# Reshaping a minibinder's interface with the ChiA1-BD-binding domain protein

The surface this binder covers on the ChiA1-BD-binding domain protein is a largely hydrophobic strip near the N-terminus, formed by helices and a connecting loop and interspersed with polar side chains. The binder, 63 residues long, meets it with two helices. Every structure and binding effect described here comes from computer prediction, not from experiment.

Target sequence: MSLTNNQKQLIELVSSMLPTAPAEIAQKNVDWYKQWSAGEKLSVGDRRAYEGILYEVVQAHTMQSGWEPPNVPALFKRVWTEEWPEWAQPTGAHDAYAKGAKVTHNGKKWISTADNNVWEPGVYGWEEIE

Starting binder: SEIEELEEQLKFYESIVELAAYYISMLKAKGEENSTLYKLYVFLYNEAKKMAKKLKKKIEALQ

Structure prediction before any mutation:
């Protein structure tokens, strides 16, 4: 199937928006971004995909084998991290929430008011924010 | 599969709609609704939305 001129224009314009796309939108569309690979020279602000996560360069460098983004937090930061991850029912002490933990639940934001919190937000041990 | 491929295409156009909506909203807040850039993002929004609608219909027909 050949692309129409309008489809080509859409693809080209999306490419121009990629460096500045809002973080959450960008992470939802990691496959729009160039993959990390050894040997490429990078500038601050460049974005590269690695293992399904979008990273942003925080210090100019040339990529090397062994400097994959998870291994070198001095060189890359994740473009998007969930500040308020969805609440998940803890299964024991090992995955209980700490006091001050932030979650989303039922479309609302909650902060834990208890240590070792295994409770559902709205039942006990969580303070609704906003 | 054909459905999986169509769903990936749908995700692409829905993401363009979301991105264009973001830039449209930002330019409206700045009072730049008459700018060439604003008109381009409205064009992007409309074209991506049309394609997403076509893809949704095609996916429904295959289920």
């Amino acid at each position: 199937m050949s692309l129409t001129n309008n489809q080509k224009q859409l693809i080209e314009l999306v490419s121009s928006m990629l460096p500045t796309a809002p973080a959450e939108i960008a992470q939802k569309n990691v496959d729009w971004y160039k993959q990390w690979s050894a040997g490429e020279k990078l500038s601050v602000g460049d974005r590269r995909a690695y293992e399904g996560i979008l990273y942003e360069v925080v210090q100019a460098h040339t990529m090397q084998s062994g400097w994959e983004p998870p291994n070198v937090p001095a060189l890359f930061k994740r473009v998007w991290t969930e500040e308020w991850p969805e609440w998940a029912q803890p299964t024991g002490a090992h995955d209980a929430y700490a006091k001050g933990a932030k979650v989303t639940h039922n479309g609302k934001k909650w902060i834990s008011t208890a240590d070792n919190n295994v409770w559902e937000p709205g039942v006990y041990g969580w303070e609704e924010i906003e | 599969s054909e459905i999986e491929e169509l769903e990936e295409q749908l995700k692409f156009y829905e993401s363009i709609v979301e991105l264009a909506a973001y830039y449209i909203s930002m330019l409206k807040a700045k009072g730049e609704e008459n700018s060439t850039l604003y008109k381009l993002y409205v064009f992007l929004y409309n074209e991506a939305k049309k394609m997403a609608k076509k893809l949704k219909k095609k996916i429904e027909a295959l289920q």

Each variant was built on the best design so far and compared with it. All mutations are in the binder.

## Helix 1 and its surroundings

The first variant was Y13L/E18Q/E47N. On helix 1, Y13 had grazed target Q7 and L10, while E18 lay against target I25 and formed a salt bridge with K28. E47, on helix 2, rested on target L10. The combination was expected to reduce affinity. No reliable binding mode emerged, so the cause is uncertain, although neutral glutamine could not have preserved the salt bridge.

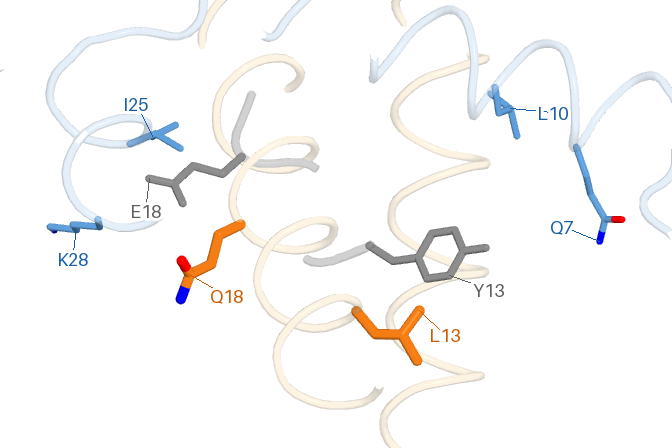
E18Q and Y13L near target Q7, L10, I25 and K28, with old side chains in gray, new ones in orange and target residues in blue. In every panel, a dashed line is a polar contact in that particular model; only those that persist from model to model count as bonds in the text.

K11L/F12V/S15H changed the part of helix 1 facing target W32. Binder F12 and S15 had both leaned on that ring, S15 also hydrogen-bonded to target N29, and K11 hydrogen-bonded to the backbone of target K28. Predicted affinity fell, and the binder could not be placed with confidence. Lost hydrogen bonds, a missing aromatic ring or crowding by histidine could each have contributed.

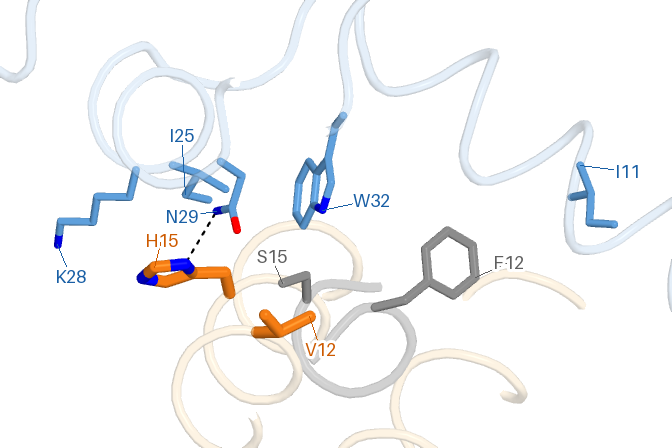
S15H and F12V beside target K28, N29 and W32.

K54E reversed a charge on helix 2, at a residue with no lasting target contact. It was expected to leave affinity about the same and was not kept. The glutamate found no steady partner either, which probably explains why the charge mattered so little.

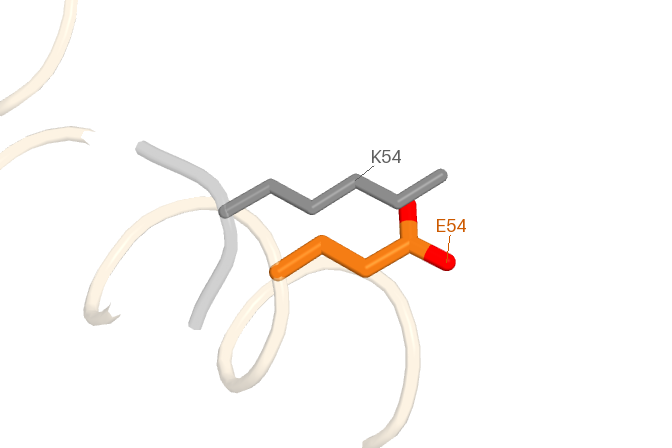
K54E, with no target residue close enough to show.

In S15W/Y23L, the serine that met target N29 and W32 was replaced along with Y23, which had sat against target M17 and hydrogen-bonded to T20. The pair was expected to reduce affinity. The modelled complex was unreliable, but tryptophan may have been too large for the space beside target W32, and leucine offered neither tyrosine's flat ring nor its hydroxyl.

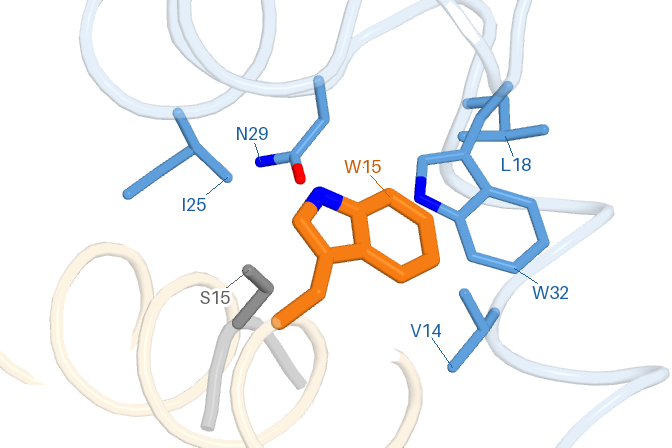
S15W among target V14, L18, I25, N29 and W32.

A61K added a positive charge near the end of helix 2, where alanine had made no consistent contact with the target. Predicted affinity hardly moved. Lysine likewise stayed out of the interface, and the starting sequence remained the best design so far.

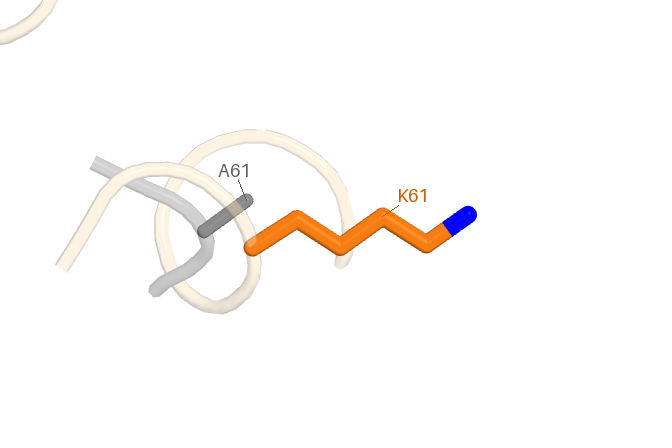
A61K, with no target residue nearby.

## The target's loop and first helix

I16V/Y22W/Y23F altered helix 1 where I16 had touched target V14 and W32, Y22 had covered target P22, and Y23 had met target M17 and hydrogen-bonded to T20. This variant was expected to enhance affinity and became the best design so far.

Binder V16 retained the contact with target V14, W22 lay on target P22, and F23 nestled against target M17, T20 and A21. The tyrosine's hydrogen bonds were evidently dispensable in this combination. A broader ring over proline and a nonpolar ring beside methionine are both plausible gains, but no mutation was tested alone.

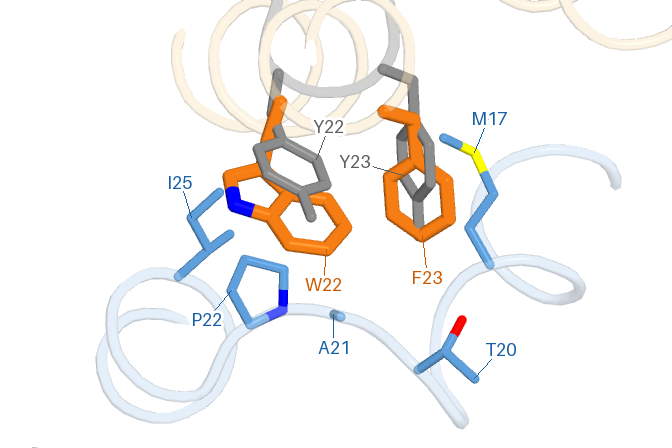
Y23F and Y22W beside target M17, T20, A21, P22 and I25.

Next came F43L/E47R on helix 2. Both original residues brushed target N6, and E47 now made only light contact with target L10. A large reduction in affinity was predicted, with no dependable placement of the binder. Such faint contacts do not explain so large an effect, though losing the ring or reversing the charge might have mattered.

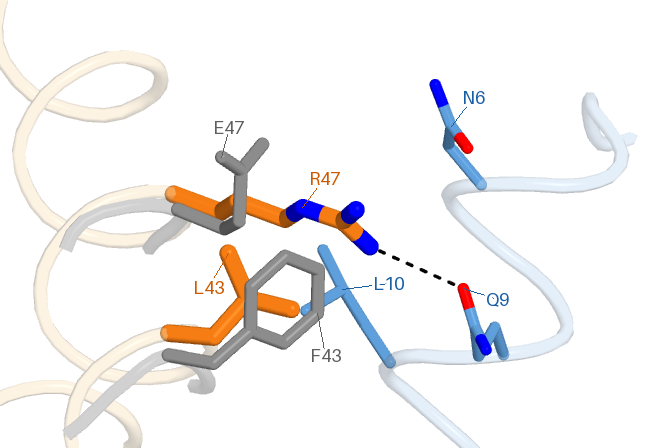
E47R and F43L near target N6, Q9 and L10.

V16I/F23Y/L44W restored two starting residues and enlarged a third. V16 had touched target V14, F23 had met target M17, T20 and A21, and L44 had sat among target L10, L13, V14 and M17. The result was an expected reduction in affinity.

I16 reached target L10, V14 and W32, and Y23 hydrogen-bonded to target T20 and the backbones of M17 and A21. W44 touched target N6 and L10 and hydrogen-bonded to Q9, leaving L13, V14 and M17 behind. Perhaps the indole could not fit where leucine had, and the added hydrogen bonds did not compensate.

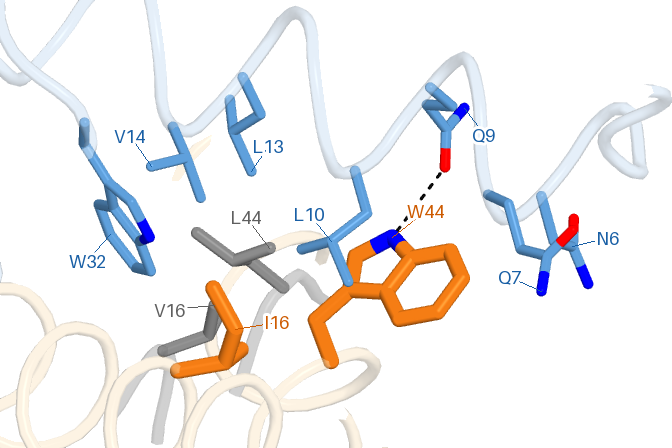
L44W and V16I with target N6, Q9, L10, L13, V14 and W32.

L37A trimmed a helix 2 leucine that had no persistent contact with the target. Affinity was expected to be essentially unchanged, so the leucine stayed. Alanine made no steady contact either, suggesting that this position contributes little to the interface.

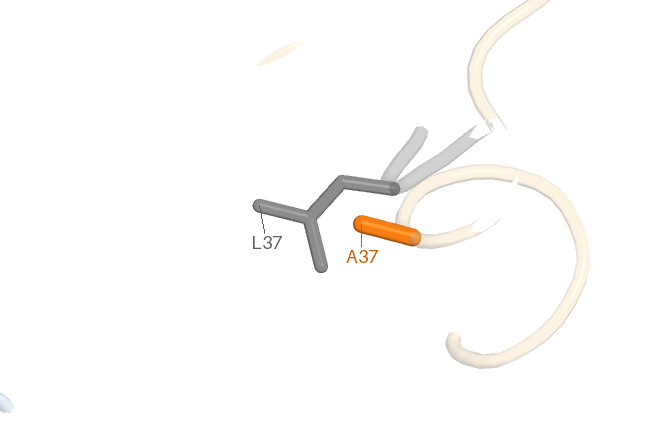
L37A, with no target residue within drawing range.

V16Y/F23M/L40W involved both helices. V16 had lain against target V14, F23 against target M17, T20 and A21, and L40 had just reached target L13. Predicted affinity dropped sharply, and no convincing complex formed. Large new rings may have crowded the target's first helix, while flexible methionine may have been a poor substitute for phenylalanine.

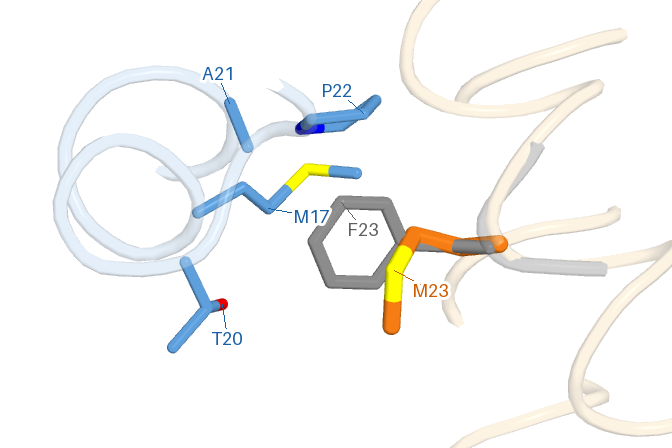
F23M, laid onto the earlier design's pose, near target M17, T20, A21 and P22.

## Helix 2 and the hydrophobic center

Y41E/E47Q replaced a tyrosine that covered target L13 and M17 and a glutamate that skimmed target N6 and L10. Together they were expected to reduce affinity greatly. The binding geometry was left uncertain. Exchanging an aromatic ring for a charge beside hydrophobic residues is a likely cost, though E47Q may share the blame.

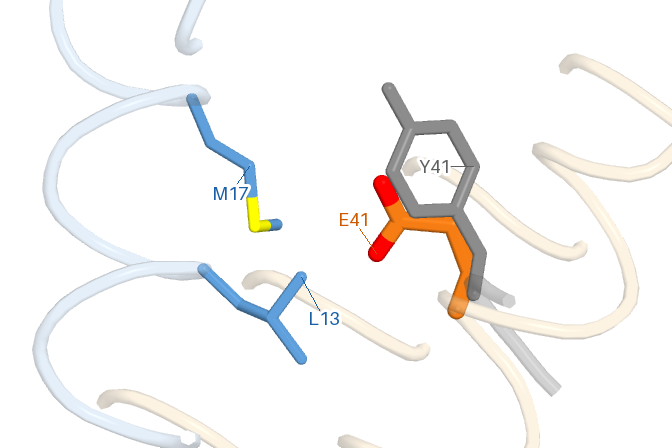
Y41E beside target L13 and M17.

F43W enlarged a ring that had only grazed target N6. This single mutation was expected to enhance affinity greatly, and it was carried forward. The tryptophan lay against target N6, Q9 and L10, and on the other helix binder V16 gained contact with target W32. The larger indole probably bridged a gap that phenylalanine could not, and it may have helped seat the whole binder.

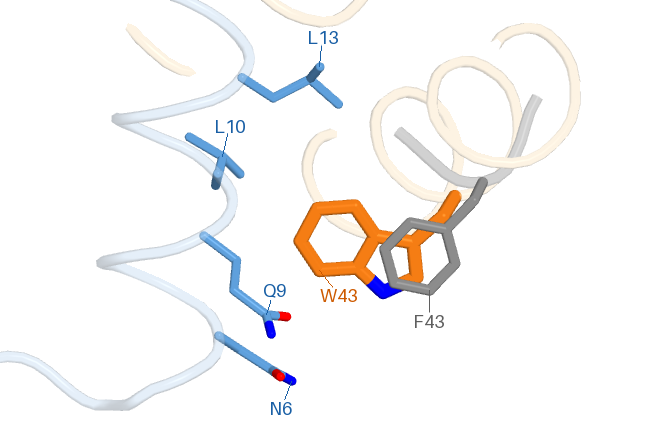
F43W with target N6, Q9, L10 and L13.

L19T/F23E/L44F changed residues surrounding target M17. Besides that methionine, L19 had touched target A21 and I25, F23 target A21, and L44 target L10, L13 and V14. The prediction was a steep loss of affinity, without a trustworthy bound structure. A small polar side chain at 19 and a charge at 23 probably undermined the hydrophobic cluster, and the ring at 44 may have added crowding.

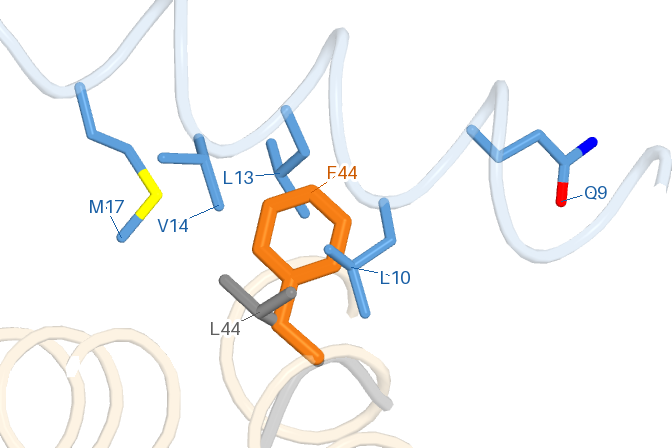
L44F, superimposed on the earlier design's pose, near target Q9, L10, L13, V14 and M17.

S15G/L44E removed the serine that hydrogen-bonded to target N29 and leaned on W32, along with the leucine nestled among target L10, L13, V14 and M17. The pair was expected to enhance affinity, making it the best design so far.

G15 made only glancing contact with target N29 and W32, while E44 still lay against target L13 and M17, presumably through its methylene groups. Elsewhere, binder V16 gained target L10 and binder W22 gained target I25. Glycine usually destabilizes a helix, and glutamate seldom suits a greasy surface, but removing the side chain at 15 may have let helix 1 settle closer. Which mutation was responsible remains unknown.

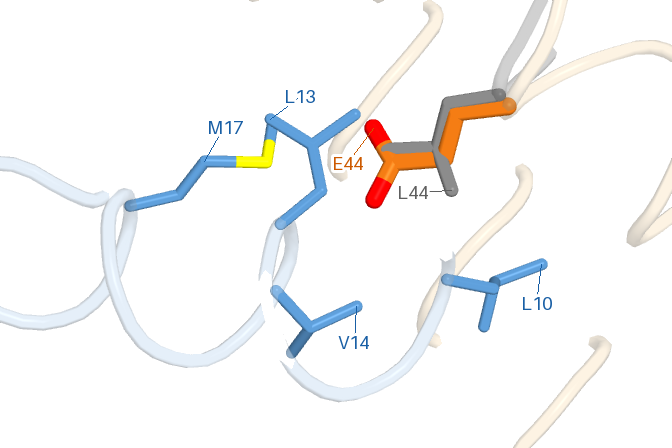
L44E facing target L10, L13, V14 and M17.

## Around the aromatic contacts

F23Q put an amide in place of the ring that rested on target M17 and A21. On its own, it was expected to reduce affinity severely. Glutamine scarcely reached target M17, and other contacts shifted: binder F12 lost target L10, V16 lost target W32, and L19 traded target A21 for W32, while E47 gained target N6. The phenylalanine therefore seems to have helped position all of helix 1.

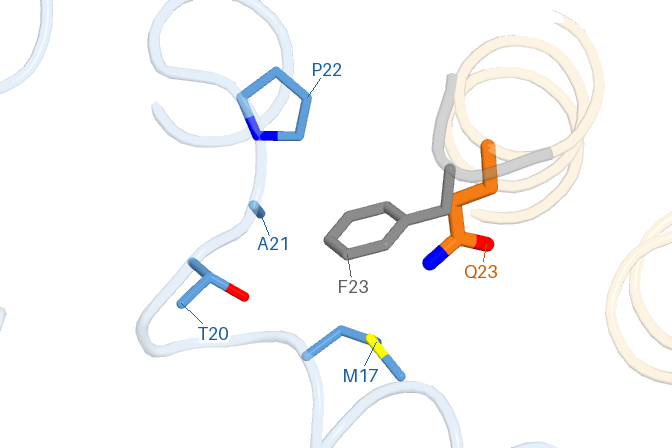
F23Q near target M17, T20, A21 and P22.

In F12L/G15L/L40Q, the old F12 had spanned target L10 and W32. G15 had been in faint contact with target N29 and W32, as had L40 with target Q9 and L13. Much weaker binding was predicted, and the binder's position could not be resolved. Leucine at 15 may have held the helix away from the target, in keeping with the histidine and tryptophan variants, although each came with other mutations.

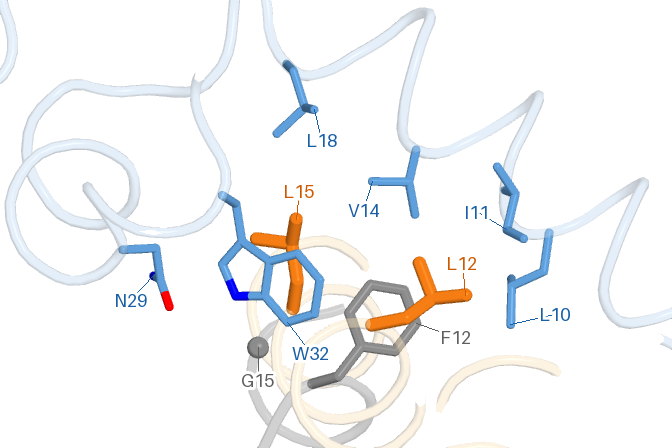
F12L and G15L among target L10, V14, L18, N29 and W32.

E47D shortened by one methylene a side chain that lightly touched target N6 and L10. It was expected to reduce affinity by a wide margin. Aspartate only grazed target L10, binder W43 lost its hold on target N6 and Q9, and binder V16 lost target L10. Since the charge was unchanged, the likelier cause was aspartate's shorter reach or lower helix propensity, either of which could have unsettled W43 one turn away.

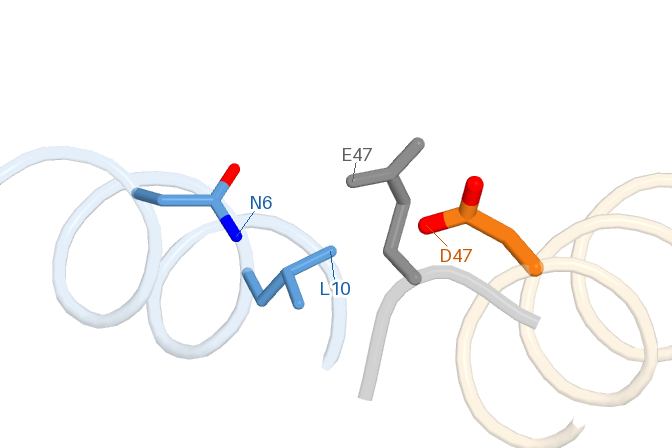
E47D beside target N6 and L10.

## What this surface wants from a binder

The best design overall carried S15G/I16V/Y22W/Y23F/F43W/L44E. Its interface was modelled with confidence, and its predicted affinity was far above that of the starting binder.

Final binder: SEIEELEEQLKFYEGVVELAAWFISMLKAKGEENSTLYKLYVWEYNEAKKMAKKLKKKIEALQ

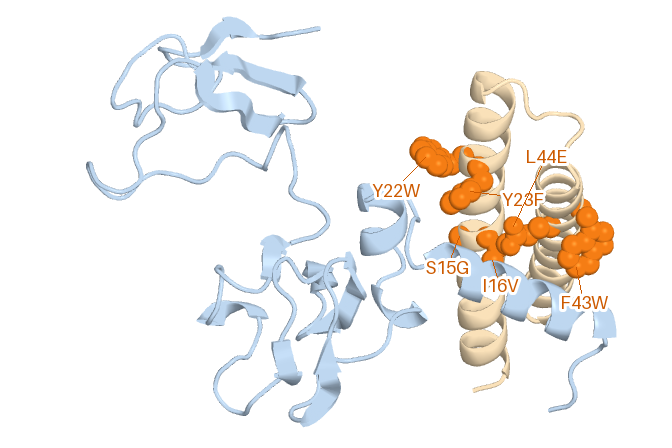
The final complex, with the target in pale blue, the binder in pale orange and side chains that differ from the start as orange spheres.

On helix 1, the predictions favor a continuous hydrophobic face: aromatic F12 against target L10 and W32, compact V16 over target L10, V14 and W32, and aliphatic L19 against target M17, A21 and I25. At the loop they favor rings, with W22 on target P22 and I25, and F23 on target M17 and A21. Binder Y13 adds contact with target L10, and E18 supplies a salt bridge to target K28. Position 15 appears to need a very small residue.

On helix 2, they favor Y41 over target L13 and M17, tryptophan at 43 against target N6, Q9 and L10, and glutamate at 47. Position 44 accommodated leucine or, alongside G15, glutamate.

The firmest evidence concerns binder F23, W43 and E47, whose positions were each probed by a single mutation. The predictions argue against swapping the ring at 23 for a polar side chain or shortening the glutamate at 47. More tentatively, since these changes came only in combinations, they disfavor bulk at 15, large rings at 16 or 44, and polar replacements at 19 or 41.